Nanobody designs against the KH-like domain of GTPase Der

The target was the KH-like domain of the GTPase Der from Citrifermentans bemidjiense.

Target sequence: KRVTTGELNRVFTQAVDENHAPLSAGRRVKFYFATQVAVKPPSFVVFTNCPEGIHFSYERYIMNRFREAFGFNGTPLKLIFRGRD

Starting nanobody, numbered sequentially along the chain: QVQLQESGGGLVQPGGSLRLSCAASGRLFSNAAMSWFRQAPGKEREFVAVALSSDGSTFYADSVQGRFTVSRDDAKNTVYLQMNSLKPEDTAVYYCAIFDIPSVDNIRDYWGQGTQVTVSA

Structure prediction before any mutation:
Amino acid sequence: KRVTTGELNRVFTQAVDENHAPLSAGRRVKFYFATQVAVKPPSFVVFTNCPEGIHFSYERYIMNRFREAFGFNGTPLKLIFRGRD
Amino acid sequence: QVQLQESGGGLVQPGGSLRLSCAASGRLFSNAAMSWFRQAPGKEREFVAVALSSDGSTFYADSVQGRFTVSRDDAKNTVYLQMNSLKPEDTAVYYCAIFDIPSVDNIRDYWGQGTQVTVSA
């Protein structure tokens, strides 16, 4: 299953607004946008200013929000955070 | 290697329009997100807009939704940003960024040098 960028980013933005990521080394984590890059398994890239500062519990929070919104219950997902080199 | 060249910036009055272009050279991108970011003095760089290659989907930051339009021409390896109803708050250096995603394990980002947009009376 492939979701549109509009749907993905609305869900993602809402998830972040409802539960902000913790600070990483005193910096606010900012998320730019998300995109789906594969379907088997559904795989998503989230671009951020601080890809190595995302705690695994926050990653799980976002993955659960995607499962709920898009009907991926019981499906392995990949979630990848990338940023500026 | 890969080079991104922005153009189209300048000085404009509030309410005016500008169109930015960013041409990429050095390689063709098989699956890329072509995007715009901006940075105002004293602020962190922020996302503006992105155009995806797969189905032409776009996404915009809330602050520009309805005023800016991102588009792309894959044959020319070029992304555009049409900026309408410009406000002083839009004053920033605008950066083109291309996120090349040939696979989930091989994601690369390329950034341009930026073009200045100034909106003032």
């Amino acid at each position: 299953k492939r979701v549109t960028t509009g749907e993905l980013n609305r869900v993602f933005t809402q998830a972040v607004d409802e539960n902000h990521a913790p600070l990483s080394a005193g910096r606010r984590v900012k998320f730019y946008f998300a995109t789906q890059v594969a379907v088997k398994p559904p795989s998503f890239v989230v671009f951020t200013n601080c890809p190595e500062g995302i705690h695994f519990s926050y990653e799980r929070y976002i993955m659960n929000r995607f499962r709920e919104a898009f009907g991926f219950n019981g499906t392995p997902l990949k979630l990848i955070f990338r940023g500026r080199d | 290697q890969v080079q991104l060249q922005e153009s189209g910036g300048g000085l404009v009055q509030p309410g005016g329009s500008l169109r930015l272009s960013c041409a990429a050279s050095g390689r063709l991108f098989s699956n890329a997100a072509m995007s715009w970011f901006r940075q105002a003095p004293g602020k962190e760089r922020e996302f503006v807009a992105v155009a995806l290659s797969s189905d032409g989907s776009t996404f915009y930051a809330d602050s520009v939704q309805g005023r800016f339009t991102v588009s792309r021409d894959d044959a020319k390896n070029t992304v555009y940003l049409q900026m309408n109803s410009l406000k002083p708050e839009d004053t920033a250096v605008y950066y083109c960024a291309i996120f090349d995603i040939p696979s989930v394990d091989n994601i690369r980002d390329y950034w341009g040098q930026g073009t200045q947009v100034t909106v003032s009376a």

Every structure and binding effect described here was predicted by computer, and none was measured.

The first design changed the binder's serine 57 to tyrosine in CDR2 and aspartate 109 to serine in CDR3. Its predicted grip on the target was tighter than before. Ser57 had only grazed the target's Thr5, whereas tyrosine lay against Thr5, Gly6 and Asn9 of that helix. Asp109 had sat near the target's Asp85, and serine removed this like-charge pairing while hydrogen bonding to the Arg84 backbone. Either change could have helped, and both were kept.

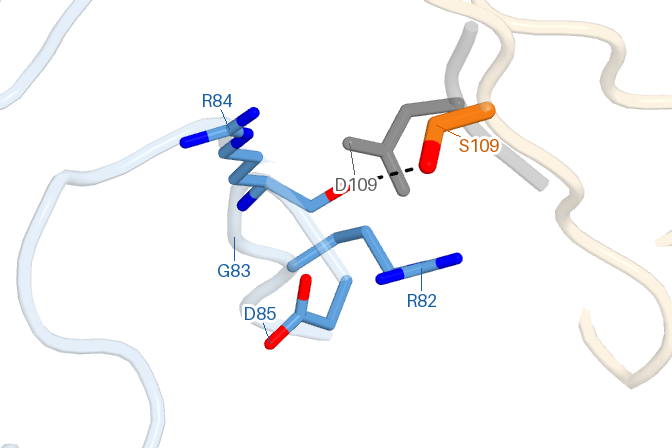
Aspartate 109 to serine beside the target's Arg84 and Asp85, with the old side chain gray, the new one orange and target residues blue. In every panel, a dashed line is a polar contact in that particular model; a bond that most other predictions lack is treated as absent in the text.

Changing tyrosine 57 to histidine and CDR3's phenylalanine 99 to glutamine was predicted to reduce affinity sharply compared with the best design so far. No reliable pose emerged. Phe99 had rested on the target's Phe33 and Phe47, and a polar amide may have suited those rings poorly, although histidine could share the blame.

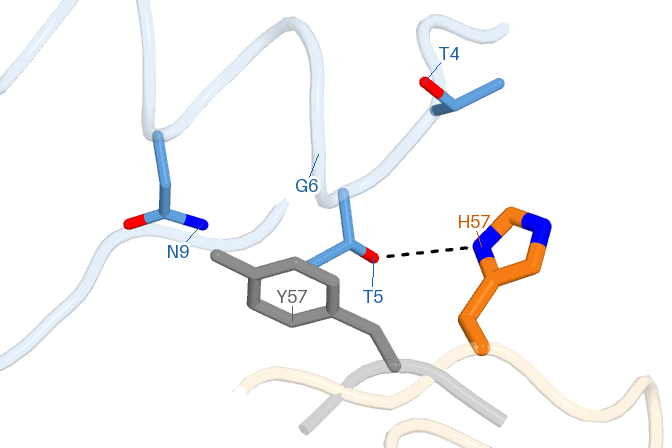
Tyrosine 57 to histidine, with the target's Thr5, Gly6 and Asn9.

With leucine 52 to phenylalanine and tyrosine 57 to glutamine in CDR2, plus valine 104 to leucine in CDR3, the binder was expected to bind far more avidly. Phe52 kept the target's Thr5 and Phe33 and added Thr35. Gln57 traded packing on the helix for a hydrogen bond to the target's Gly6 backbone. Leu104 reached beyond the target's Val37 and Ile80 to Ser43 and Lys78. The larger hydrophobic side chains probably covered the strands more fully, and all three substitutions were carried forward.

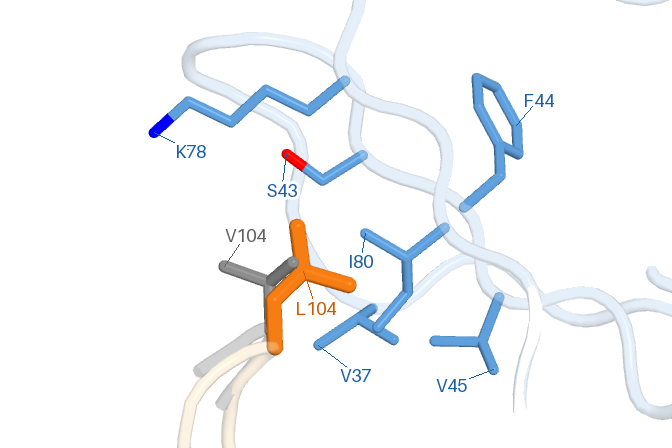
Valine 104 to leucine among the target's Val37, Ser43, Lys78 and Ile80.

Next came phenylalanine 52 to glutamate, with serine 103 to asparagine and serine 109 to aspartate in CDR3. The modelled grip was much looser, and no pose could be trusted. Glutamate may have put a charge against the target's Phe33, while aspartate may have revived the repulsion from its Asp85. Ser103 had scarcely touched the target.

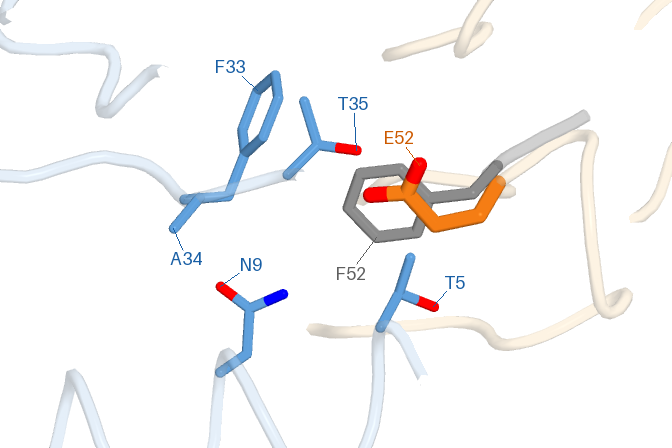
Phenylalanine 52 to glutamate, laid onto the earlier design's pose near the target's Thr5, Phe33 and Thr35.

Phenylalanine 99 to leucine with serine 109 to arginine was predicted to reduce affinity greatly. Of the target's Phe33, Phe47 and Arg84, all touched by Phe99, leucine kept only Phe33. Arg109 reached the target's Phe47 and bonded to the Gly83 and Asp85 backbones, but came close to the positive Arg82. Lost aromatic packing and charge repulsion were both plausible costs.

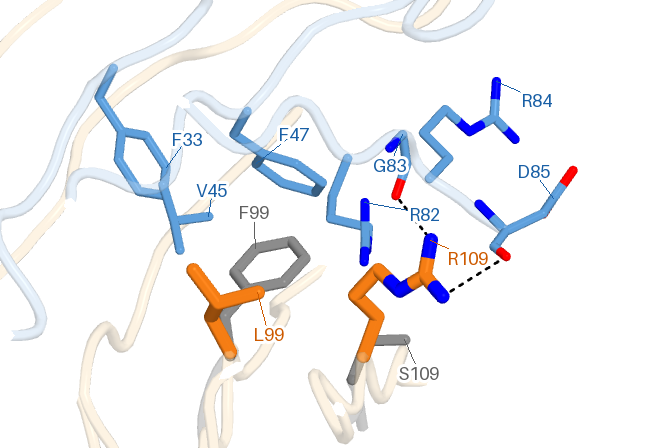
Serine 109 to arginine and phenylalanine 99 to leucine, with the target's Phe33, Phe47, Arg82 and Asp85.

With CDR2's valine 50 to isoleucine, phenylalanine 99 to tryptophan and serine 109 to arginine, the binder was expected to bind far less avidly. Its placement was too uncertain to read new contacts. Val50 and Phe99 had both touched the target's Phe33, so enlarging them together may have crowded that spot.

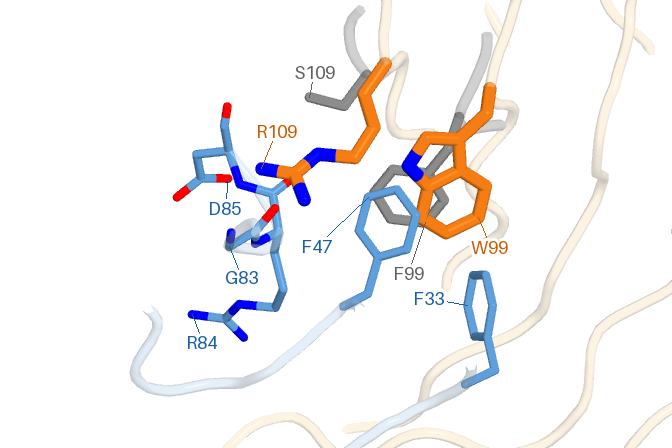
Phenylalanine 99 to tryptophan and serine 109 to arginine, laid onto the earlier design's pose near the target's Phe33, Phe47 and Arg84.

Another design combined valine 50 to isoleucine with leucine 104 to tryptophan and isoleucine 107 to tyrosine in CDR3. Its computed grip was looser, and the pose was different. Ile50 moved from the target's Phe33 to Phe47, and Trp104 left the Val37 patch for Arg27, Asn49 and Cys50. Position 107 gave up the target's Val45, Phe47 and Arg82 for Tyr32. The big rings may not have fitted where the aliphatic side chains had sat.

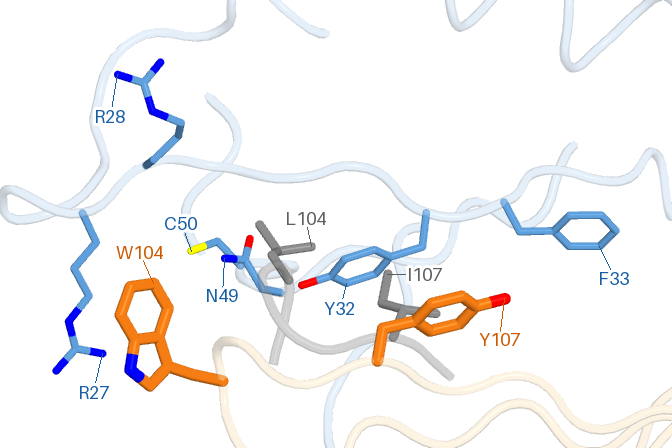
Leucine 104 to tryptophan and isoleucine 107 to tyrosine, with the old binder laid onto the new pose near the target's Arg27, Tyr32 and Asn49.

Phenylalanine 99 to isoleucine with serine 103 to glycine was predicted to lower affinity relative to the best design so far. Ile99 still met the target's Phe33 and Phe47 but no longer reached Arg84, and Gly103 lost a faint touch on the target's Val37. A branched side chain may have replaced the ring incompletely, or glycine may have made CDR3 floppier.

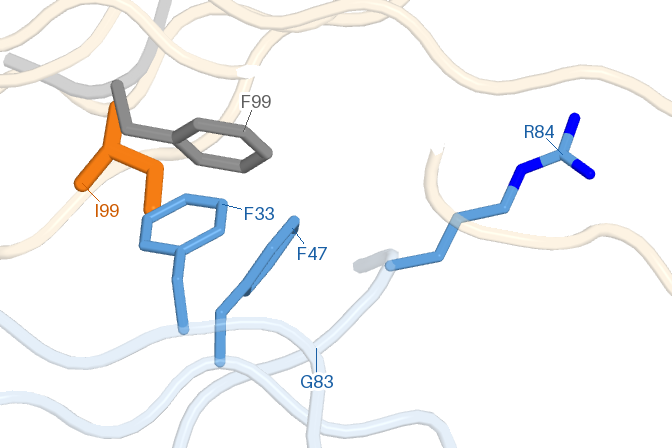
Phenylalanine 99 to isoleucine, with the target's Phe33, Phe47 and Arg84.

With CDR2's serine 54 to glutamate and phenylalanine 99 to tryptophan, binding was modelled as much less avid. Ser54 had only brushed the target's Thr5, and glutamate formed hydrogen bonds to it. However, the binder's Asp55 lost its own bonds to that residue, suggesting an exchange with no net gain. Trp99 kept the target's Phe33 and Phe47 but, despite its size, lost Arg84.

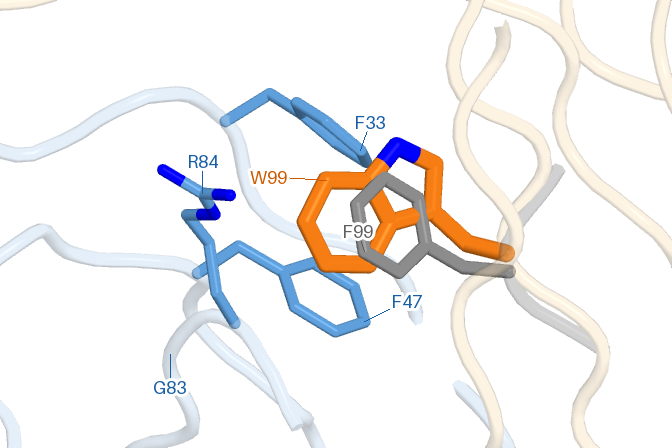
Phenylalanine 99 to tryptophan, with the target's Phe33, Phe47 and Arg84.

Asparagine 31 to glycine in CDR1, together with isoleucine 107 to tyrosine, gave a far looser predicted grip. Asn31 had made only a glancing contact with the target's Val37, and glycine made none that lasted. Tyr107 reached the target's Gly83 and Asp85 but gave up Val45 and the backbone hydrogen bond to Arg82. The binder's Ser109 and Trp111 also lost their bonds to the target's Arg84, so the ring may have disturbed this whole edge.

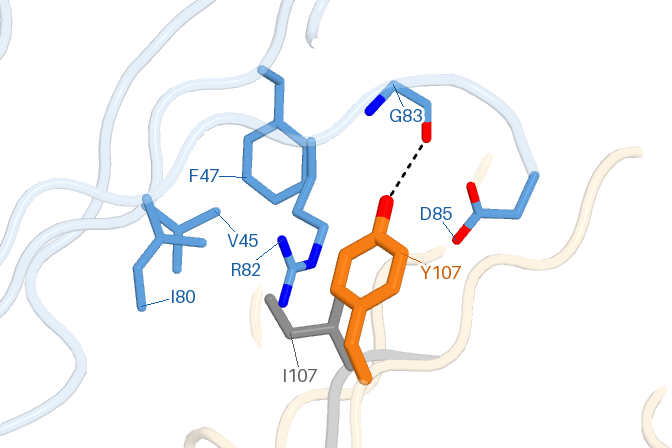
Isoleucine 107 to tyrosine, with the target's Val45, Phe47, Arg82 and Asp85.

Aspartate 55 to proline with glutamine 57 to alanine, both in CDR2, was predicted to cut affinity steeply. Asp55 had hydrogen bonded to the target's Thr5, and Gln57 to its Gly6 backbone. Neither new side chain could form such bonds. Proline made no lasting contact and alanine merely grazed Thr5, which probably left the helix poorly held.

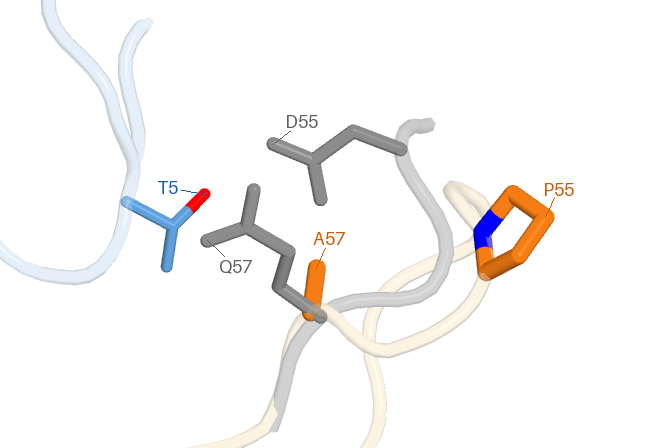
Aspartate 55 to proline and glutamine 57 to alanine near the target's Thr5, with the old binder laid onto the new pose.

With aspartate 55 to leucine, plus isoleucine 101 to asparagine and serine 103 to leucine in CDR3, the binder was expected to bind much less avidly. No dependable pose was found. Leucine could not supply Asp55's polar bonds to the target's Thr5, and asparagine was presumably a poor partner for the target's Val37 and Phe47, where Ile101 had packed.

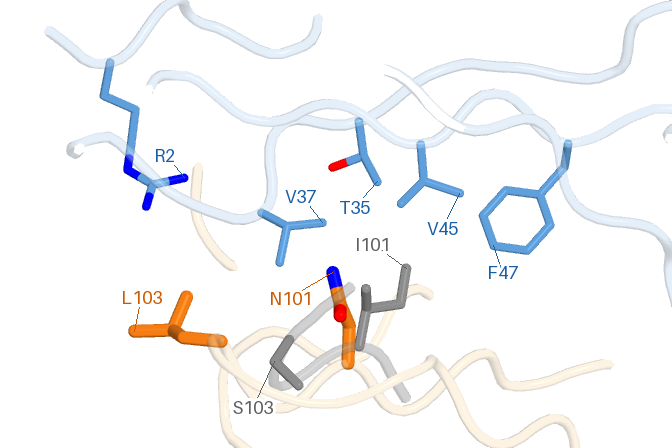
Isoleucine 101 to asparagine and serine 103 to leucine, laid onto the earlier design's pose near the target's Val37 and Phe47.

The variant with proline 102 to aspartate and isoleucine 107 to glutamate, both in CDR3, had a much looser computed grip, and its pose shifted. Pro102 had skimmed the target's Val37. The new acids came only into fleeting contact with the target's Arg82 and Arg84, respectively, and Ile107's packing was gone. Nearby arginines apparently did not make a hydrophobic site suitable for negative charge.

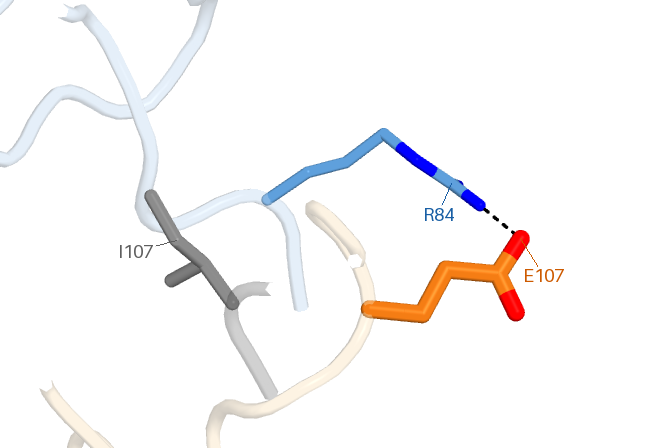
Isoleucine 107 to glutamate near the target's Arg84, with the old binder laid onto the new pose.

Phenylalanine 99 to tyrosine with isoleucine 101 to leucine, compared with the best design so far, was predicted to enhance affinity. Tyr99 kept the ring's packing on the target's Phe33, Phe47 and Arg84 and added a hydrogen bond to the Arg84 backbone, while the binder's Ser109 lost its bond there. Leu101 retained the target's Val37 but not Phe47, and framework Trp111 gained a bond to the target's Asp85. The added hydroxyl was a plausible, though unisolated, source of the gain. Both substitutions were kept.

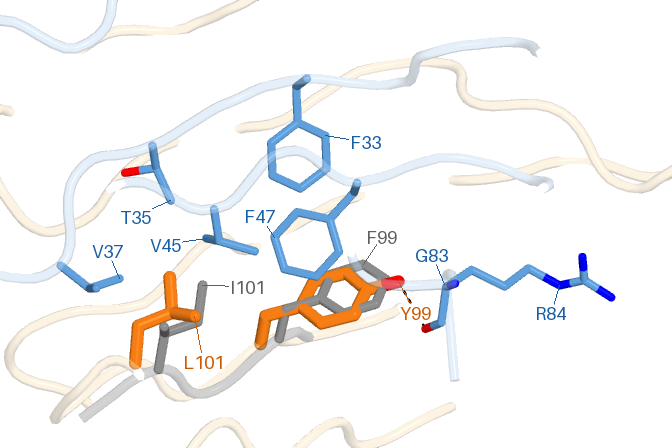
Phenylalanine 99 to tyrosine and isoleucine 101 to leucine, with the target's Phe33, Val37, Phe47 and Arg84.

With phenylalanine 52 to glutamine and phenylalanine 59 to serine in CDR2, binding was expected to be less avid. Gln52 lost the target's Thr35 but hydrogen bonded to Asn9 and the Ala34 backbone. Ser59 was left at the margin of the target's Asn9 and Phe33, where the ring had packed. The new polar bonds seemed not to repay the loss of two aromatic faces.

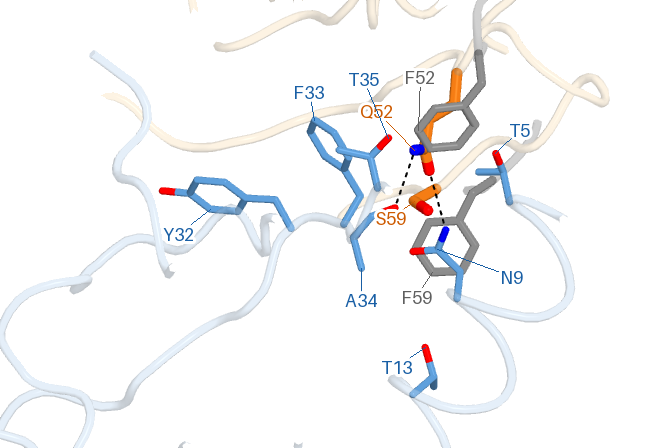
Phenylalanine 52 to glutamine and phenylalanine 59 to serine, with the target's Asn9, Phe33, Ala34 and Thr35.

Glutamine 57 to serine, tyrosine 99 to phenylalanine and leucine 101 to isoleucine produced a far looser predicted grip. Phe99 lacked the bond to the target's Arg84, although Ile101 touched Val45 and Phe47 as well as Val37. Ser57 no longer bonded to the target's Gly6. Undoing the two latest accepted substitutions had cost more than they had brought, which suggested that the longer glutamine mattered too.

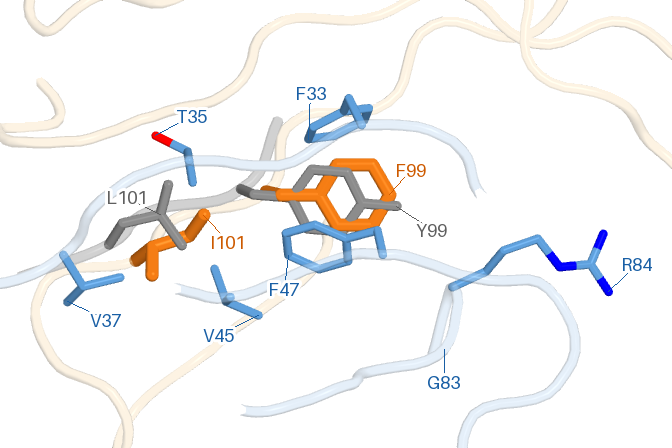
Tyrosine 99 to phenylalanine and leucine 101 to isoleucine, with the target's Phe33, Val37, Val45, Phe47 and Arg84.

Phenylalanine 52 to leucine with tyrosine 99 to phenylalanine was predicted to reduce affinity heavily. Leu52 kept the target's Thr5 and Thr35 but lost Phe33, and Phe99 lost both packing and hydrogen bonding at the target's Arg84. The binder's Asp55 also dropped its bond to the Thr5 backbone, so the hold on both helix and loop probably suffered.

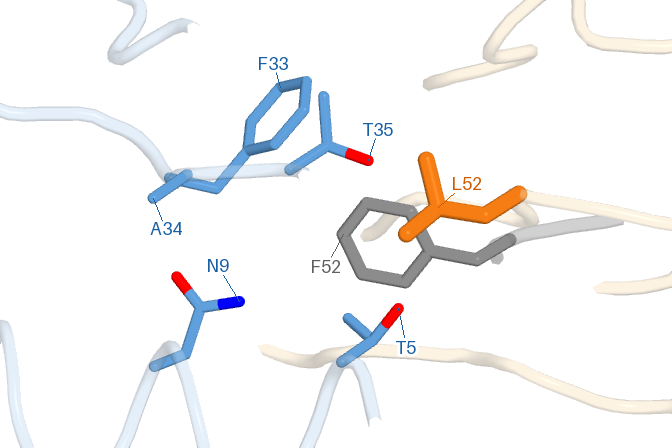
Phenylalanine 52 to leucine, with the target's Thr5, Phe33 and Thr35.

With phenylalanine 59 to tyrosine, tyrosine 99 to phenylalanine and isoleucine 107 to leucine, the binder was modelled as binding far less avidly. Tyr59 kept the target's Asn9 but left Phe33, and Phe99 again lost Arg84. Leu107 still touched the target's Arg82, without the backbone bond or the contact with Val45. Each substitution was conservative, yet each shed a contact, suggesting that exact shape mattered.

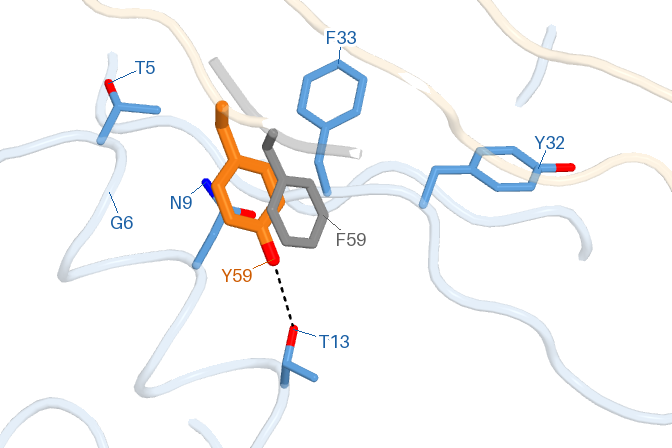
Phenylalanine 59 to tyrosine, with the target's Asn9, Thr13 and Phe33.

Valine 50 to alanine, phenylalanine 52 to tryptophan and serine 103 to asparagine gave a much looser computed grip. Ala50 no longer reached the target's Phe33, and Asn103 made no stable contact. Trp52 touched the same target residues as phenylalanine, so its bulk brought no new partner. The gap at position 50 may have contributed, but the contacts did not fully explain so large a drop.

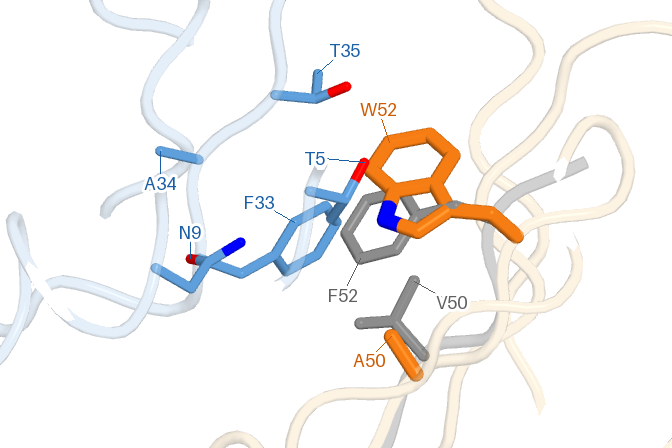
Phenylalanine 52 to tryptophan and valine 50 to alanine, with the target's Thr5, Phe33 and Thr35.

The best design overall carried Phe52, Gln57, Tyr99, Leu101, Leu104 and Ser109 in place of the starting residues. It was predicted to bind far better than the start, with a confidently modelled interface.

Its sequence: QVQLQESGGGLVQPGGSLRLSCAASGRLFSNAAMSWFRQAPGKEREFVAVAFSSDGQTFYADSVQGRFTVSRDDAKNTVYLQMNSLKPEDTAVYYCAIYDLPSLDNIRSYWGQGTQVTVSA

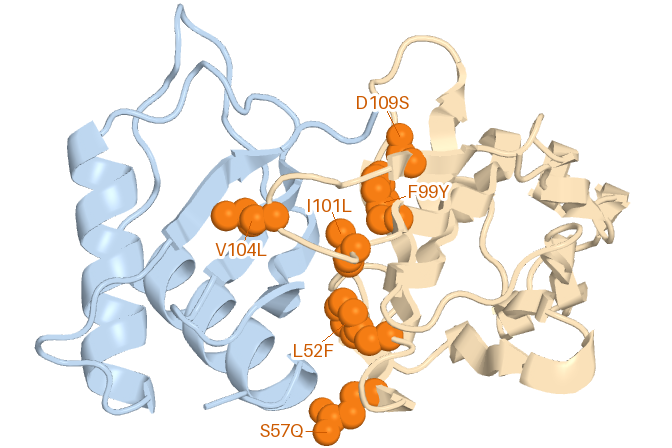
The whole final complex, with the target pale blue, the binder pale orange and side chains that differ from the start as orange spheres.

Because substitutions always came in groups, the preferences at individual positions remained inferences. Above all, the predictions favored close hydrophobic cover of the target's strands. Its Phe33 was surrounded by the binder's Ala33, framework Phe47, Val50, Phe52, Phe59 and Tyr99. Phenylalanine was preferred at 52 and 59, and tyrosine at 99, where one side chain could span both target phenylalanines and bond to the Arg84 backbone. Medium aliphatic side chains were favored in CDR3, with leucine at 101 and 104 by the target's Val37 and isoleucine at 107 against its Val45 and Arg82.

At the edges, the predictions favored polar side chains able to reach the target's backbone, namely Asp55 and Gln57 at the helix residues Thr5 and Gly6. Beside the target's Arg84 and Asp85, which framework Trp111 also engaged, they favored a small, neutral serine at 109. They disfavored designs with charges at 52, 107 or 109, oversized rings at 52, 99, 104 or 107, or small or polar replacements for the side chains covering the target's Phe33, Val37 and Phe47.